Student: How does a nanobody grip a site made largely of strands, where backbone groups need hydrogen bonds and greasy side chains lie beside charged ones? The target is general secretion pathway protein GspB from Dokdonella sp.

Target sequence: AGAAPAAATAGAAAAPAAAAESNLKLMWELPLATRRSLPELKLSMHVFATQPDQRFVIINGERRAEGDEFEGLKLIEIRSDGVVLEYEGARFLYPRGGR

Starting nanobody: QVQLVESGGGLVQAGGSLRLSCAASGLTSDYYAVAWFRRAPGKEREFVAAILLFLGYTYYADSVKGRFTISRDHAKNTVSLQMNSLRPEDTAVYYCAATERGGMFDVGDEEDYDYWGQGTRVTVSA

Tutor: In the starting model, the binder's CDR3 loop pairs backbone to backbone with target His46 and Phe48, while CDR2 covers target Phe56 and its neighbours. Numbering runs sequentially along each chain, without an antibody scheme. Every structure and outcome here is predicted, and none is measured. Each design is compared with the parent, the best one so far.

Student: What happens with binder Tyr57 to Asp, in CDR2? The tyrosine rests on target Phe56 and hydrogen-bonds to Arg63.

Tutor: The modelled interaction gets stronger, and this becomes the parent. Asp57 forms a salt bridge with target Arg63. That charge pairing probably outweighs the lost ring packing and the loss of binder Leu52's contact with target Val47 and binder Asp106's hydrogen bond to target Ser80.

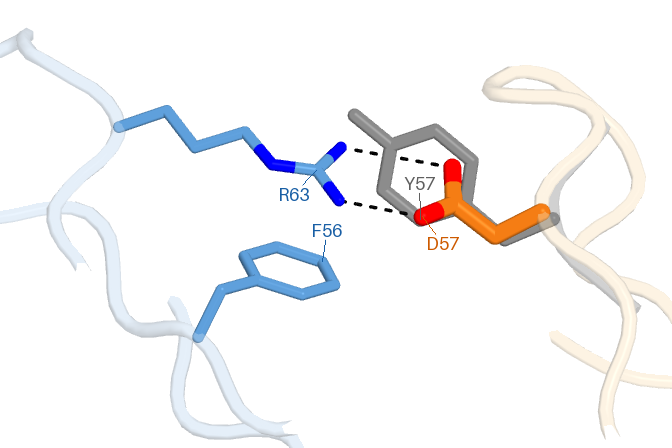
Tyr57 to Asp, with the old side chain gray, the new one orange, and target Phe56 and Arg63 blue. Throughout, dashed lines are the polar contacts of just the one model drawn; the text counts only contacts that most of the models share.

Student: In CDR3, what about Met104 to Phe with Phe105 to Ala? Met104 lies along target residues Leu43 through His46 and against Arg96. Phe105 touches target Val47 and makes backbone bonds with His46 and Phe48.

Tutor: The pair is predicted to be severely damaging, and no reliable bound structure emerges. Alanine keeps the backbone groups but removes bulk that may support them, though either swap could be responsible.

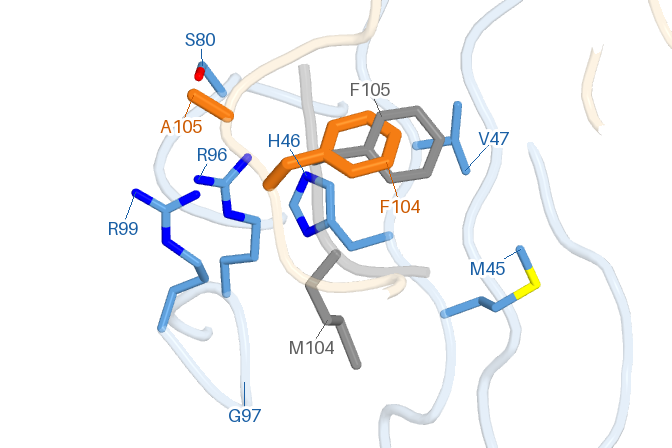
Met104 to Phe and Phe105 to Ala, overlaid on the parent's pose near target Met45, His46, Val47 and Arg96.

Student: And Met104 to Glu alone, in that same spot beside target Arg96?

Tutor: It underperforms badly in silico, with no dependable placement on the target. A nearby arginine does not guarantee a useful salt bridge. Methionine's packing site may be too sheltered for a carboxylate, which is costly to strip of water.

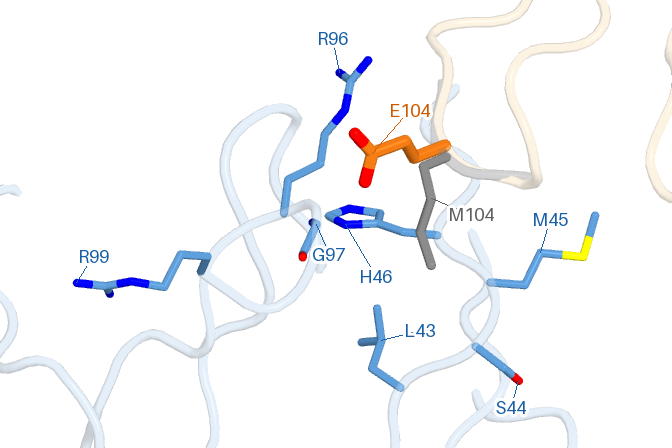
Met104 to Glu, with target Leu43, Ser44, Met45, His46 and Arg96.

Student: Binder Leu55, in CDR2, sits against target Met45 and Phe56. How does Leu55 to Ile fare?

Tutor: It is predicted to diminish binding sharply, leaving the complex's geometry uncertain. Isoleucine is just as large but branches closer to the backbone, so shape or loop conformation probably matters here.

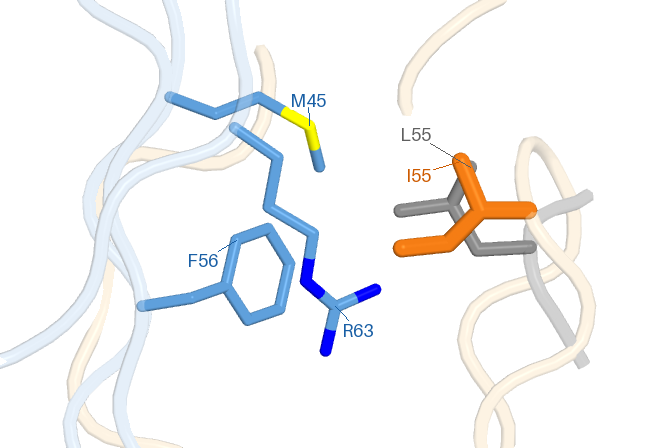
Leu55 to Ile beside target Met45, Phe56 and Arg63.

Student: Suppose Asp57 to Pro comes with Val107 to Ala. Asp57 pairs with target Arg63, and Val107, in CDR3, bonds to the backbone of target Phe48.

Tutor: The modelled interaction gets much weaker, and no arrangement is trustworthy. Proline removes the charge and constrains the backbone, while alanine favors strands less than valine does. Either could contribute.

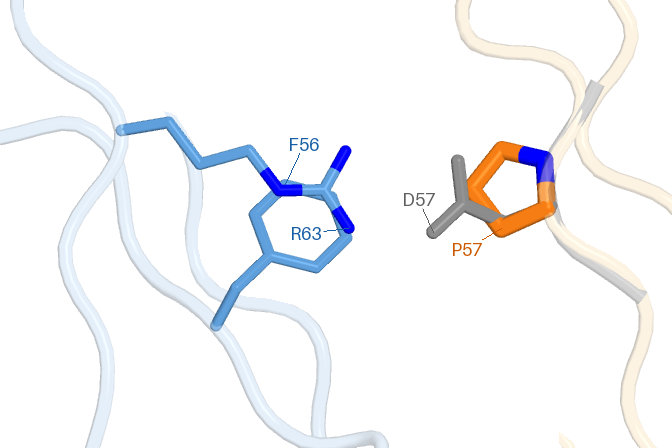
Asp57 to Pro, overlaid on the parent's pose near target Phe56 and Arg63.

Student: What if the only swap is Asp57 to Val, at that salt bridge?

Tutor: That is predicted to destabilize the complex greatly, with no clear binding mode. Both tyrosine and aspartate offer target Arg63 a polar partner, and valine's inability to do so may be the problem.

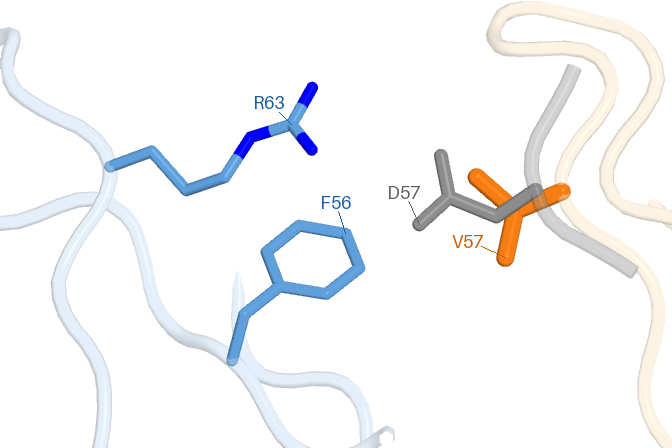
Asp57 to Val beside target Phe56 and Arg63.

Student: How about Tyr32 to Phe with Asp106 to Met? Tyr32, in CDR1, has no consistent target contact, and Asp106, in CDR3, leans on target Phe48.

Tutor: This design underperforms heavily in silico and cannot be placed with confidence. The hydroxyl or the carboxylate may help organize the binder's own loops, but the contacts do not settle it.

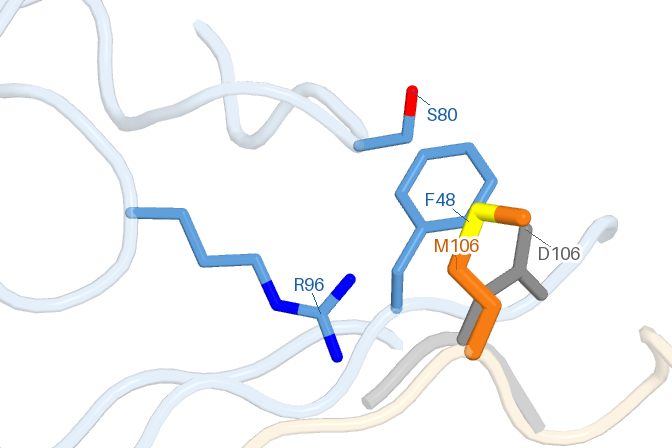
Asp106 to Met, with target Phe48, Ser80 and Arg96.

Student: Take Tyr59 to Thr with Asp112 to Trp. In CDR2, Tyr59 touches target Ala49 and Gln54 and bonds to the latter's backbone. In CDR3, Asp112 forms a salt bridge with target Arg96.

Tutor: Together they are predicted to be very damaging, and the binder finds no convincing position. Threonine lacks tyrosine's reach and tryptophan lacks aspartate's charge, so separate attachments may fail at once.

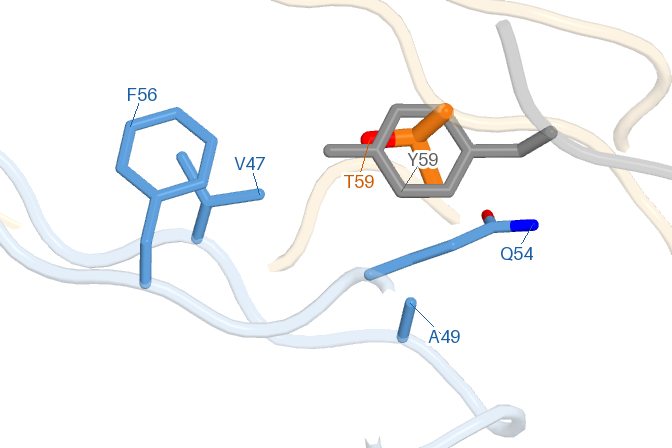
Tyr59 to Thr among target Val47, Ala49, Gln54 and Phe56.

Student: What about Met104 to Thr with Val107 to Lys? These are the residues lying against target His46 and bonding to Phe48, respectively.

Tutor: The modelled interaction gets far weaker, without a structure reliable enough to read. Threonine may be too short to replace methionine's packing, or lysine may bring an unwelcome charge to the paired strands.

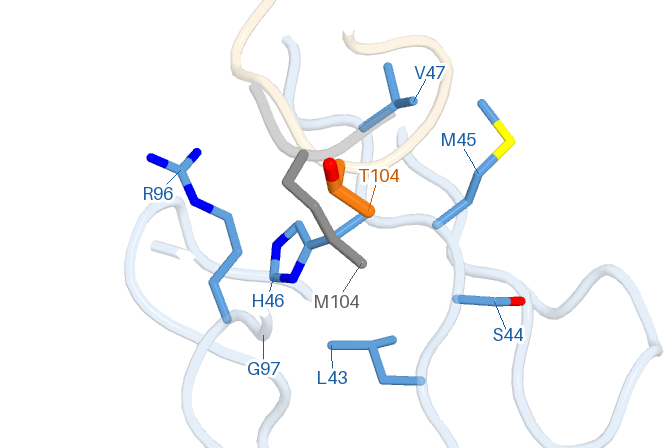
Met104 to Thr, overlaid on the parent's pose near target Ser44, Met45, His46 and Arg96.

Student: And Phe105 to Ser alone? Its ring touches target Val47, while its bonds to His46 and Phe48 use the backbone.

Tutor: It is predicted to diminish binding steeply, and the docking is unresolved. Serine could make the same backbone bonds, which suggests that they need a substantial hydrophobic side chain to position or shield them.

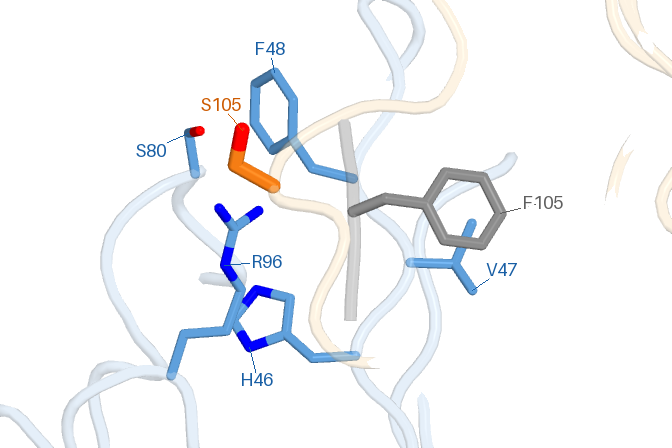
Phe105 to Ser, overlaid on the parent's pose near target His46, Val47 and Phe48.

Student: What comes of Met104 to Tyr with Phe105 to Leu, along that same target strand around His46?

Tutor: The pair is predicted to boost binding greatly, and both swaps join Asp57 in the parent. Tyr104 lies against target His46, Phe48, Ser80 and Arg96, while Leu105 keeps the backbone bonds. Binder Val107 gains contact with target Ala49, although binder Asp62 and Asp112 lose their links to target Gln51 and Arg96. A ring with a polar tip plausibly suits this mixed aromatic and polar patch, but the credit belongs to the pair.

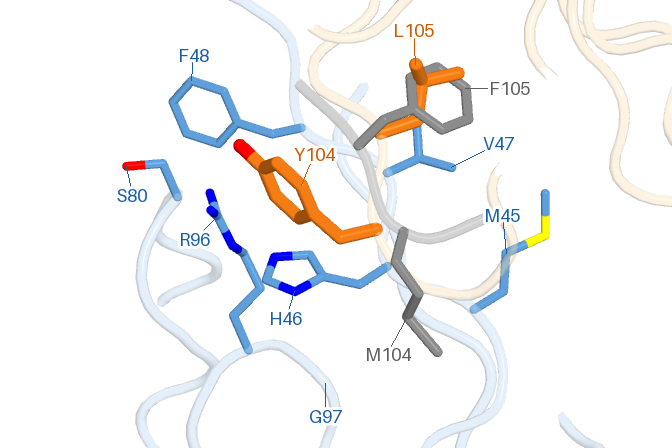
Met104 to Tyr and Phe105 to Leu, with target His46, Val47, Phe48, Ser80 and Arg96.

Student: From there, consider Leu52 to Phe with Tyr104 to His. In this parent, CDR2's Leu52 touches target Val47 and Phe56, and Tyr104 occupies the patch you describe.

Tutor: The design underperforms by a wide margin in silico. Phe52 touches target Met45 and Val47 but leaves Phe56. His104 hydrogen-bonds to target His46 and Arg96 but leaves Phe48. Elsewhere in the binder, Tyr31 reaches target Ile58, Asp112 regains its salt bridge, and Val107 loses target Ala49. The added contacts apparently cannot repay the lost packing on the target's rings.

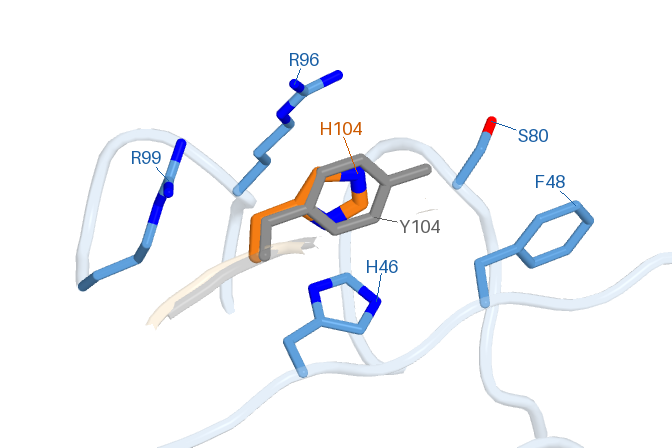
Tyr104 to His beside target His46, Phe48, Ser80 and Arg96.

Student: What about Gly103 to Ser with Val107 to Leu? These CDR3 residues bond to the backbone of target His46 and Phe48, respectively, and Val107 also touches Ala49.

Tutor: They are predicted to destabilize the complex markedly. The backbone bonds survive, but Leu107 meets target Val47 instead of Ala49. Binder Tyr59 loses both target Ala49 and its bond to the Gln54 backbone, while binder Lys65 gains a bond to target Gln51. Disturbing Tyr59 may be the cost, whichever swap causes it.

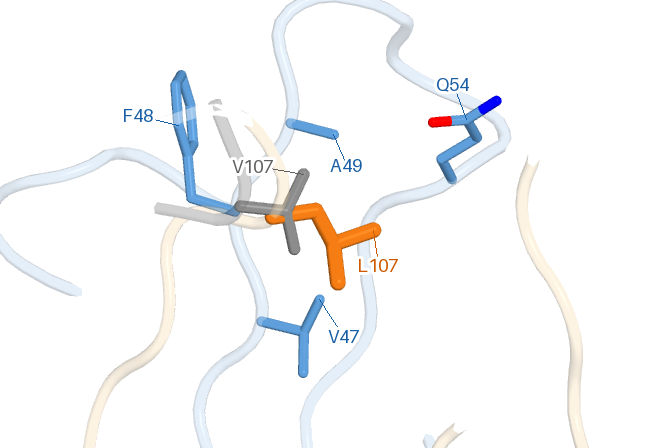
Val107 to Leu among target Val47, Phe48, Ala49 and Gln54.

Student: Binder Arg101, in CDR3, makes no lasting contact with the target. What does Arg101 to Leu do?

Tutor: It is predicted to be advantageous and is carried into the parent. Leu101 settles against target Met45, although binder Val107 loses its contact with target Ala49. Covering the greasy methionine with a nonpolar side chain probably explains the gain.

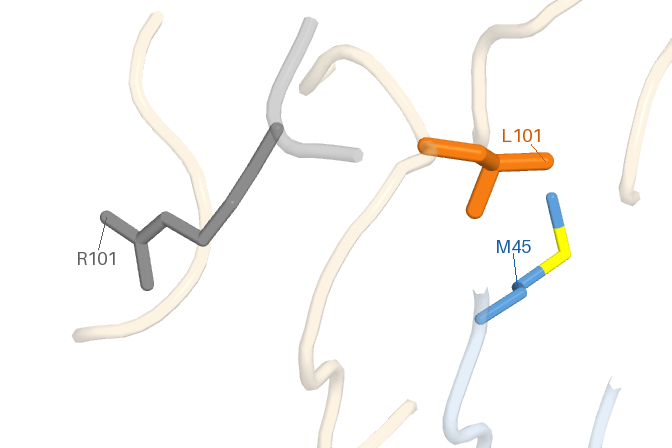
Arg101 to Leu beside target Met45, with the old binder overlaid on the new pose.

Student: And Tyr31 to Asn with Leu105 to Phe? Tyr31, in CDR1, has no regular partner, and Leu105 makes the backbone bonds to target His46 and Phe48.

Tutor: The pair is predicted to be tolerated, with essentially no change, so the parent stays. Asn31 only grazes target Met45, and Phe105 keeps the bonds. Unless the swaps offset each other, either side chain serves at 105, hinting that Tyr104 drives the earlier paired gain.

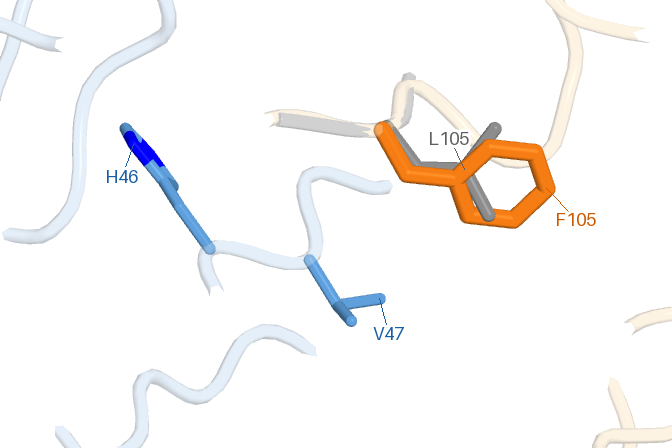
Leu105 to Phe beside target His46 and Val47.

Student: How does Tyr59 to His fare? The tyrosine still rests on target Ala49 and Gln54 and bonds to the Gln54 backbone.

Tutor: The modelled interaction gets much weaker. His59 touches and hydrogen-bonds to target Gln54, and binder Leu52 picks up target Val47, but the Ala49 contact and the bond to the backbone are gone. Histidine is probably too short to stand in for tyrosine.

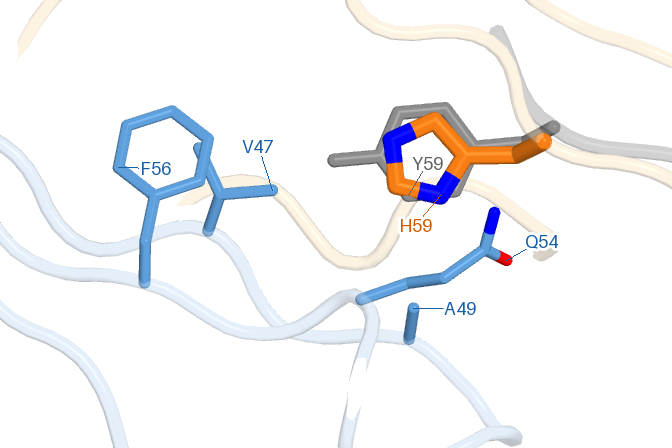
Tyr59 to His among target Val47, Ala49, Gln54 and Phe56.

Student: Which design is best overall?

Tutor: The one carrying Tyr57 to Asp, Arg101 to Leu, Met104 to Tyr and Phe105 to Leu. It far outperforms the start in silico, with a confidently predicted interface.

Its sequence: QVQLVESGGGLVQAGGSLRLSCAASGLTSDYYAVAWFRRAPGKEREFVAAILLFLGDTYYADSVKGRFTISRDHAKNTVSLQMNSLRPEDTAVYYCAATELGGYLDVGDEEDYDYWGQGTRVTVSA

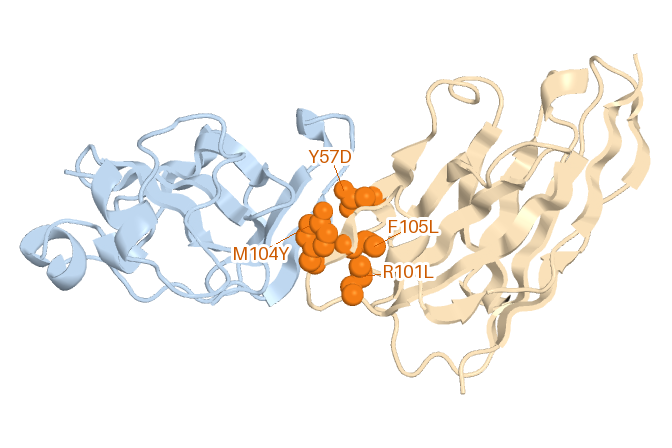
The whole final complex, with the target pale blue, the binder pale orange, and side chains that differ from the start as orange spheres.

Student: So what does this target want from a binder?

Tutor: The predictions favor a CDR3 whose backbone at 103, 105 and 107 pairs with target His46 and Phe48. Around that pairing, they favor leucine or phenylalanine at 105, tyrosine at 104 reaching target Phe48 and Arg96, and leucine at 101 over target Met45. In CDR2, they favor Leu55 against target Phe56, Asp57 opposite target Arg63, and Tyr59 spanning target Ala49 and Gln54. Binder Leu52, Gly103 and Val107 also look worth keeping, though that evidence comes only from paired swaps.

They argue against glutamate at 104, small residues at 105, a nonpolar residue at 57, a shorter side chain at 59, and even the shift in branching that isoleucine brings to 55.